# Antibody mutations at the surface of a KOW domain

A phenylalanine, the second of an adjacent pair on a β-strand, marked the site studied here, amid a cluster of aromatic side chains. The target was a KOW domain-containing protein from Burkholderiaceae, and the binder was an antibody Fv. All structures were predicted, and every outcome reflected a computed assessment of the interface rather than a measurement.

Target sequence: MQVNTFRTGDKVMVVAKDEFYAYIDGWRGRVGSRDGLPDGYVRVECVDEGIDKQFFVPCDQVALLVGR

Starting design: VH: QVQLKQSGAELVRPGASVKLSCKASGYTFTKYSMNWLKKRPGQGLEWIARILPEFGITYYNENFKDKATLTAEKSSSNVYMQLSSLTSEDSAVYFCARPHNPVKISDGGVIDVWGTGTTVTVSS VL: DIVMTQSQKFMSTSGGDRVSITCKTSQNVRKNVAWFQQKPGQSPKLLIYSASTRYTGVSDRFTGSGSGTEFIFTISYAQSEDLADYFCHQNYVLPTTFGAGTKLELK

Numbering ran sequentially along each chain. Residues marked VH or VL belong to the antibody, and all others to the target. The starting design served as the first lead.

## 1. VH position 55

With methionine in place of VH Phe55, the design was predicted to bind far worse, and the current lead was kept. The CDR-H2 phenylalanine had rested against target Pro38, Tyr41 and Phe56, whereas the variant could not be placed reliably. A flexible chain probably substituted poorly for a flat ring among these cyclic side chains.

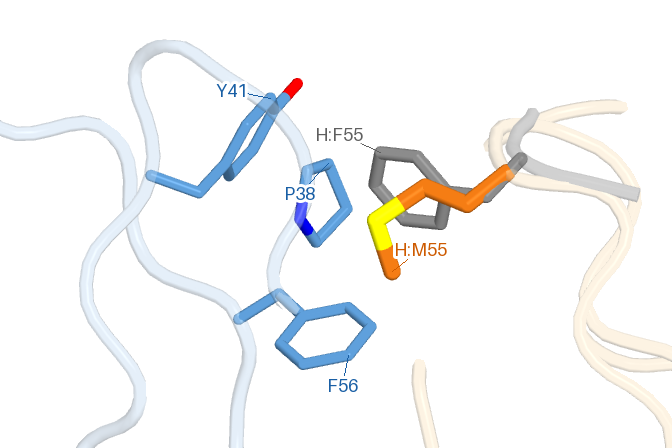
Methionine in place of VH Phe55, laid onto the earlier pose near target Pro38, Tyr41 and Phe56, with the old side chain gray, the new one orange and target residues blue. Dashes in these pictures mark polar contacts in a single prediction; the text counts only contacts that most of the models share.

## 2. VH positions 101, 104 and 107

Tyrosine in place of VH Asn101, isoleucine in place of VH Lys104 and tyrosine in place of VH Asp107 came out ahead in the prediction, and all were carried forward. Within CDR-H3, VH Tyr101 retained the contact with target Tyr23. VH Ile104 still met target Lys53 and Phe55, but no longer set a positive charge beside Lys53. VH Tyr107 lay against that lysine, which the aspartate had only grazed. Charge relief and added packing may both have helped, although this round could not separate them.

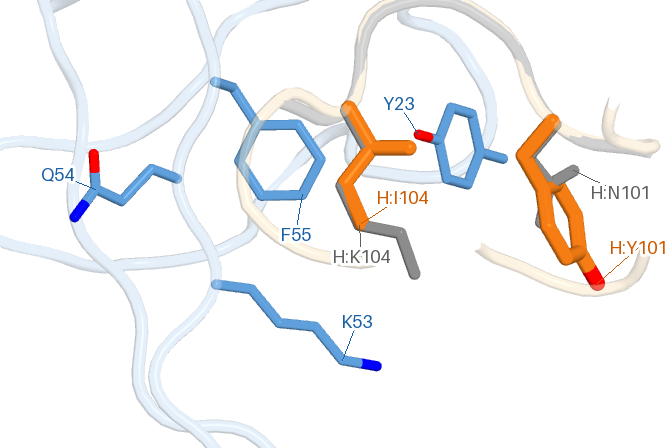
Isoleucine in place of VH Lys104 and tyrosine in place of VH Asn101, with target Tyr23, Lys53, Gln54 and Phe55.

## 3. VH positions 55, 105 and 106

The predicted effect of tryptophan in place of VH Phe55, valine in place of VH Ile105 and alanine in place of VH Ser106 was negative, so none was kept. Tryptophan and valine preserved their predecessors' contacts. Alanine, lacking a hydroxyl, lost the hydrogen bond to the target Gln54 backbone, along with the Lys53 contact. VH Glu54 also lost its hydrogen bond to target Tyr41, and VH Tyr107 left Lys53. Any of these losses could have contributed.

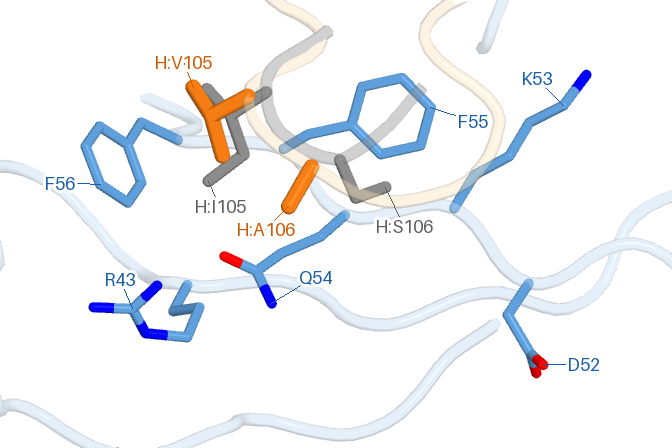
Valine in place of VH Ile105 and alanine in place of VH Ser106, with target Arg43 and Asp52 through Phe56.

## 4. VH positions 101, 103 and 104

A variant with arginine in place of VH Tyr101, asparagine in place of VH Val103 and lysine in place of VH Ile104 ranked far worse and was discarded. The original residues had together covered target Phe20, Tyr21, Tyr23, Lys53 and Phe55. No dependable pose emerged, plausibly because polar and charged groups suited this largely aromatic surface poorly.

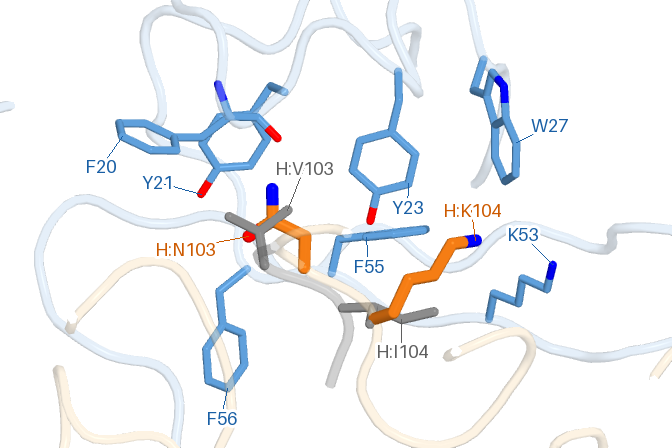
Asparagine in place of VH Val103 and lysine in place of VH Ile104, laid onto the earlier pose near target Phe20, Tyr21, Tyr23, Lys53 and Phe55.

## 5. VH positions 103 and 106, VL position 92

Tyrosine in place of VH Val103, histidine in place of VH Ser106 and leucine in place of VL Tyr92 fell far behind the current lead in the prediction and were dropped. Valine had nestled against target Phe20, Tyr21 and Tyr23, but tyrosine made only glancing contacts, suggesting that it was too large. Histidine lost the hydrogen bond to the target Gln54 backbone, and the CDR-L3 leucine met target Asp52 instead of Ile51. VH Leu52 gained contact with target Phe56, while hydrogen bonds to target Tyr41 and Glu49 disappeared.

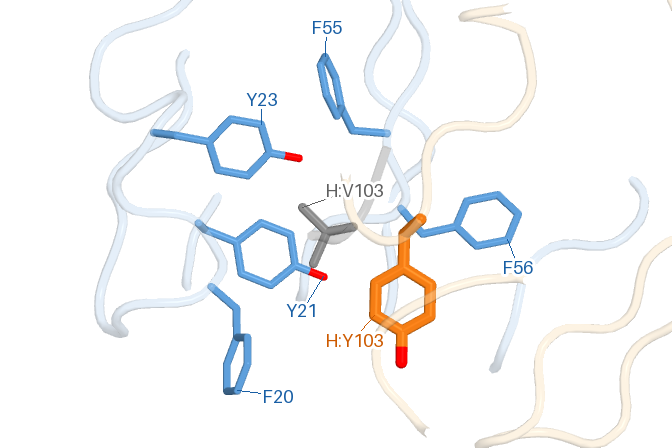
Tyrosine in place of VH Val103, with target Phe20, Tyr21, Tyr23, Phe55 and Phe56.

## 6. VL position 32

With threonine in place of VL Asn32, the design was predicted to bind better and became the current lead. The CDR-L1 asparagine had scarcely reached target Ile51, whereas threonine settled against it. Its methyl group probably suited that aliphatic neighbour, outweighing the loss of a hydrogen bond from VL Arg30 to the target Glu49 backbone.

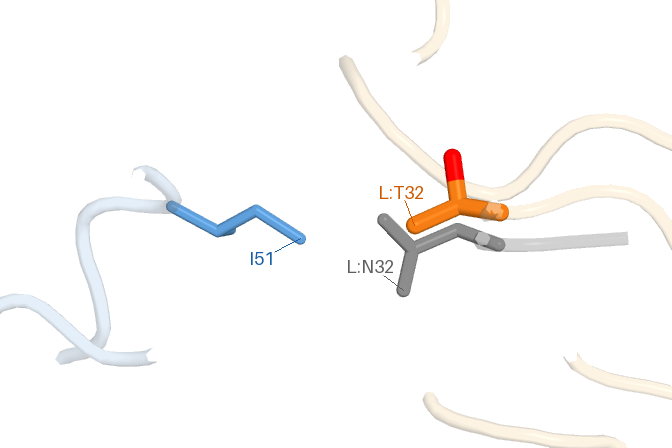
Threonine in place of VL Asn32, beside target Ile51.

## 7. VH positions 54, 105 and 106

Serine in place of VH Glu54, aspartate in place of VH Ile105 and tyrosine in place of VH Ser106 had a strongly negative predicted effect and were rejected. The original residues had hydrogen bonded to target Tyr41 and Gln54, and the isoleucine had lain against target Phe55 and Phe56. The variant had no trustworthy pose. Burying a carboxylate beside those rings would be costly, but no mutation was isolated.

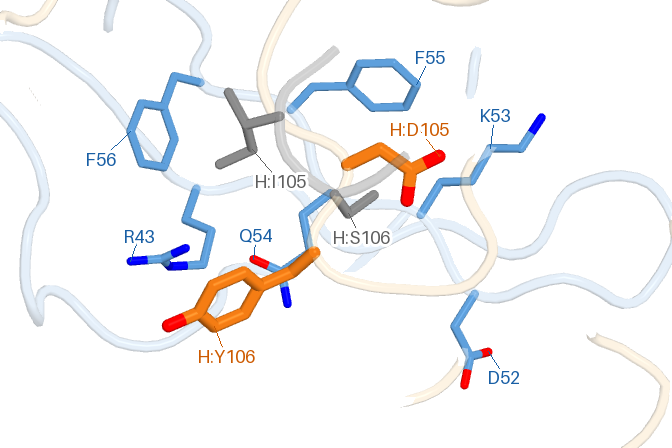
Aspartate in place of VH Ile105 and tyrosine in place of VH Ser106, with target Arg43 and Asp52 through Phe56.

## 8. VH position 104

Lysine in place of VH Ile104 ranked far worse on its own, leaving the current lead unchanged. Isoleucine had contacted target Lys53 and Phe55; with lysine, the binding mode became uncertain. Repulsion from Lys53 was a likely factor. The starting design had held a pose with this same lysine, however, so the penalty apparently depended on the surrounding residues.

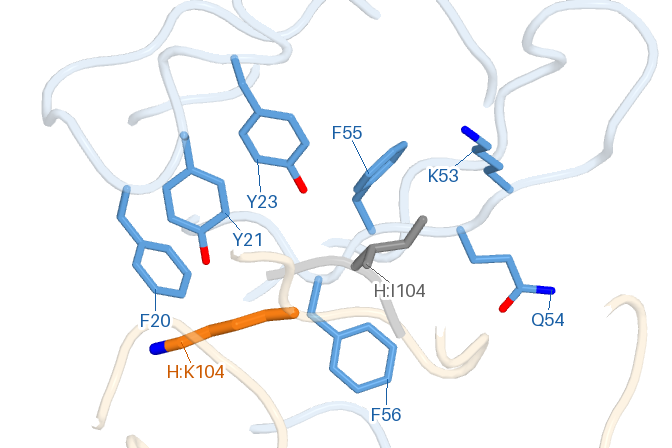
Lysine in place of VH Ile104, with target residues including Lys53, Gln54 and Phe55.

## 9. VH positions 102 and 107, VL position 92

Combining valine in place of VH Pro102, aspartate in place of VH Tyr107 and isoleucine in place of VL Tyr92 gave a design predicted to bind far worse, which was set aside. Valine kept proline's contacts with target Phe20 and Tyr23, and isoleucine still met target Ile51, but aspartate only brushed target Lys53. Although VL Arg30 reached target Gly50, VH Val103 left Phe20 and Tyr23, and VH Ile105 left target Phe55. Removing the rigid proline may have loosened CDR-H3.

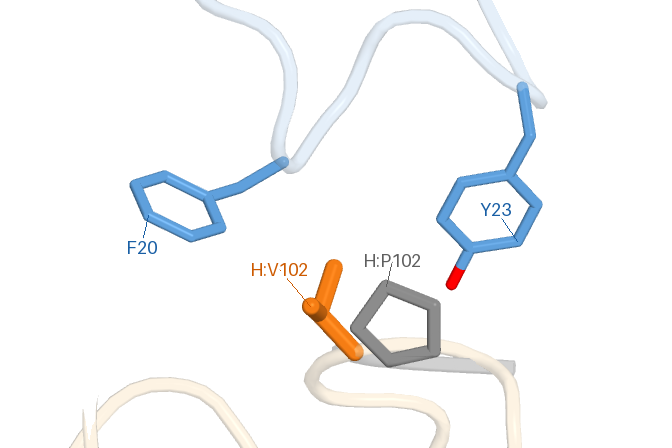
Valine in place of VH Pro102, with target Phe20 and Tyr23.

## 10. VH position 105

Phenylalanine in place of VH Ile105 came out far behind in the prediction and was not retained. The main-chain hydrogen bond with target Gln54 survived, as did contact with target Phe56, but packing against Gln54 and target Phe55 was lost. The position appeared to require a particular shape as well as hydrophobicity.

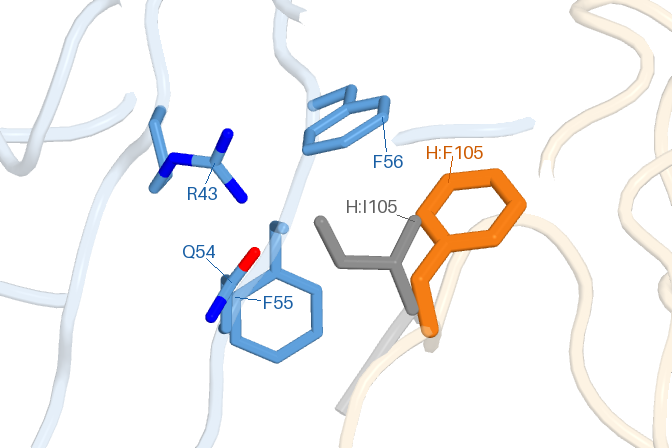
Phenylalanine in place of VH Ile105, with target Arg43, Gln54, Phe55 and Phe56.

## 11. VH positions 31 and 105, VL position 92

For leucine in place of VH Lys31, asparagine in place of VH Ile105 and isoleucine in place of VL Tyr92, the predicted effect was strongly negative, and the current lead stood. The original residues had touched target Phe20, the Gln54 to Phe56 stretch and Ile51, respectively. No credible pose was found. As in round 7, a polar group at VH position 105 was a possible, unproven cause.

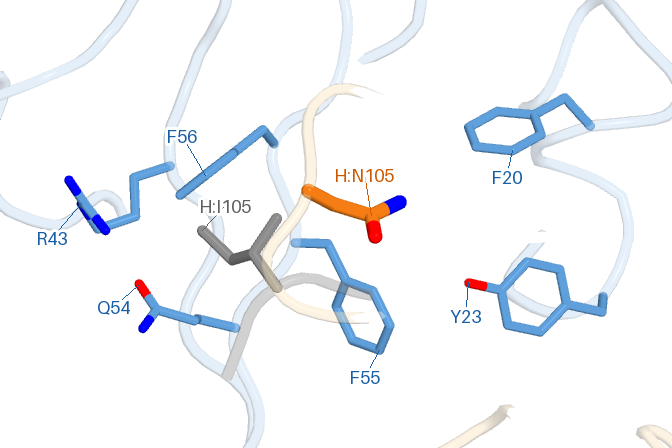
Asparagine in place of VH Ile105, with target residues including Gln54, Phe55 and Phe56.

## 12. VH position 55, VL positions 30 and 92

Glutamine in place of VH Phe55, tyrosine in place of VL Arg30 and asparagine in place of VL Tyr92 ranked far worse and were abandoned. The arginine had only skimmed target Gly50, but the rings had covered target Pro38, Tyr41, Phe56 and Ile51. The complex could not be modelled with confidence, consistent with round 1, where VH position 55 also lost its ring.

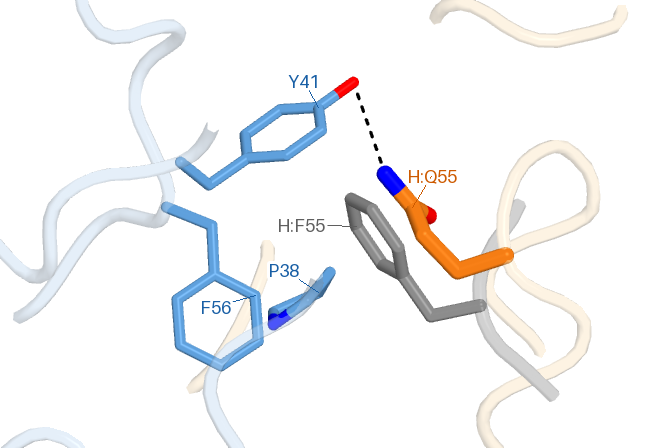
Glutamine in place of VH Phe55, with target Pro38, Tyr41 and Phe56.

## 13. VL position 32

Isoleucine in place of VL Thr32 came out about level in the prediction, so threonine stayed. Both β-branched residues contacted target Ile51, while VH Tyr107 lost touch with target Lys53 in the variant. The larger side chain offered no evident advantage.

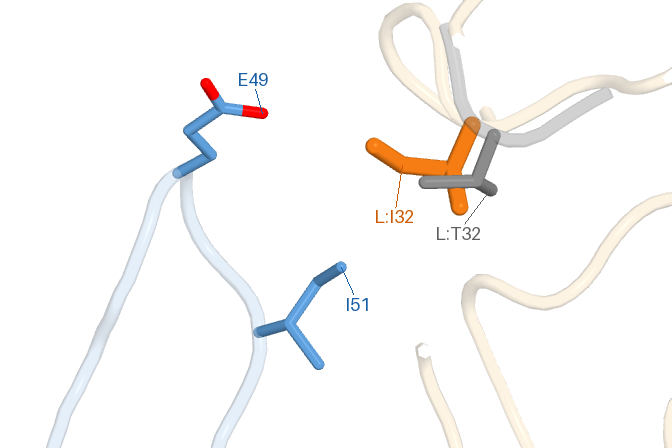
Isoleucine in place of VL Thr32, with target Glu49 and Ile51.

## 14. VH position 28

With tyrosine in place of VH Thr28, the predicted effect was neutral, and the mutation was not adopted. Either CDR-H1 residue rested against target Phe20, suggesting some tolerance of size at this position.

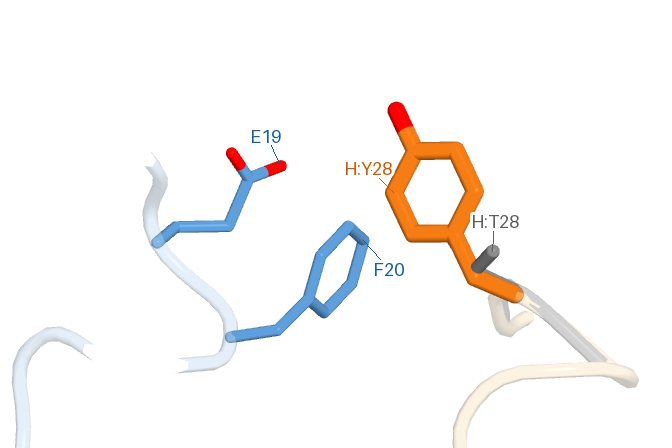
Tyrosine in place of VH Thr28, with target Glu19 and Phe20.

## 15. VH position 104

Proline in place of VH Ile104 was predicted to bind far worse and was discarded. Where isoleucine had pressed against target Lys53 and Phe55, proline only grazed target Tyr23, Gln54 and Phe55. VH Ser106 also lost contact with Lys53. Removing charge was evidently insufficient, and proline probably lacked the necessary reach or distorted the loop.

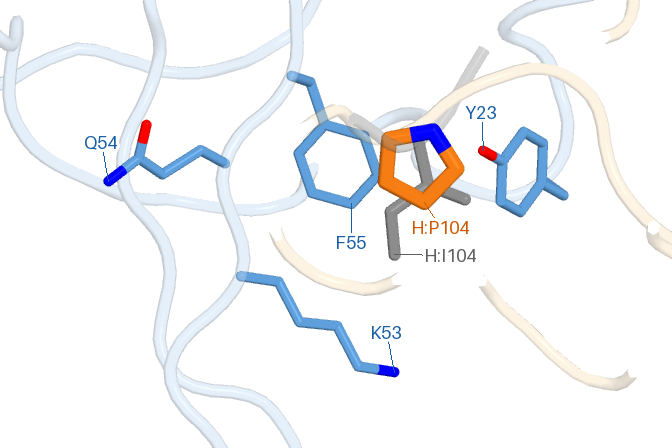
Proline in place of VH Ile104, with target Tyr23, Lys53, Gln54 and Phe55.

## Final design and target preferences

The best design was the one from round 6, carrying VH Tyr101, VH Ile104, VH Tyr107 and VL Thr32. It had a confidently modelled interface and was predicted to bind far better than the starting design.

Final design: VH: QVQLKQSGAELVRPGASVKLSCKASGYTFTKYSMNWLKKRPGQGLEWIARILPEFGITYYNENFKDKATLTAEKSSSNVYMQLSSLTSEDSAVYFCARPHYPVIISYGGVIDVWGTGTTVTVSS VL: DIVMTQSQKFMSTSGGDRVSITCKTSQNVRKTVAWFQQKPGQSPKLLIYSASTRYTGVSDRFTGSGSGTEFIFTISYAQSEDLADYFCHQNYVLPTTFGAGTKLELK

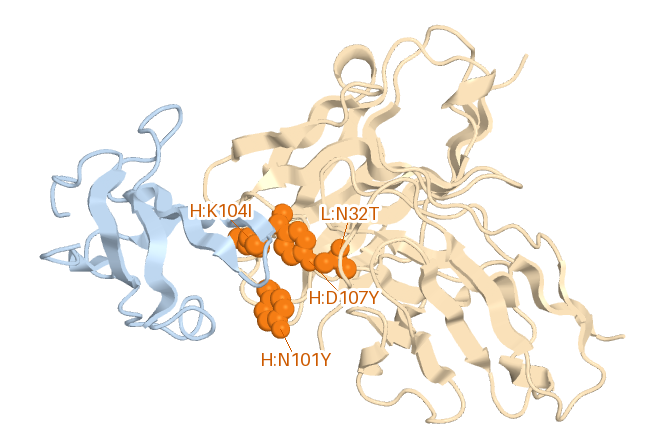
The whole final complex, with the target pale blue, the binder pale orange and side chains that differ from the start as orange spheres.

The predictions favored a closely fitted, largely nonpolar CDR-H3 along the target strand from Lys53 to Phe56. Single mutations supported isoleucine at VH positions 104 and 105, phenylalanine at VH position 55 against target Pro38, Tyr41 and Phe56, and a β-branched residue at VL position 32 against target Ile51.

Evidence from combined mutations was less certain. It favored VH Tyr101, VH Pro102 and a compact VH Val103 against the target's aromatic loop, VH Tyr107 beside target Lys53, and VL Tyr92 beside Ile51. It also favored keeping the hydrogen bonds from VH Ser106 to the target Gln54 backbone and from VH Glu54 to target Tyr41. The predictions argued against lysine or proline at VH position 104, bulky rings or polar groups at VH positions 103 and 105, and loss of the ring at VH position 55.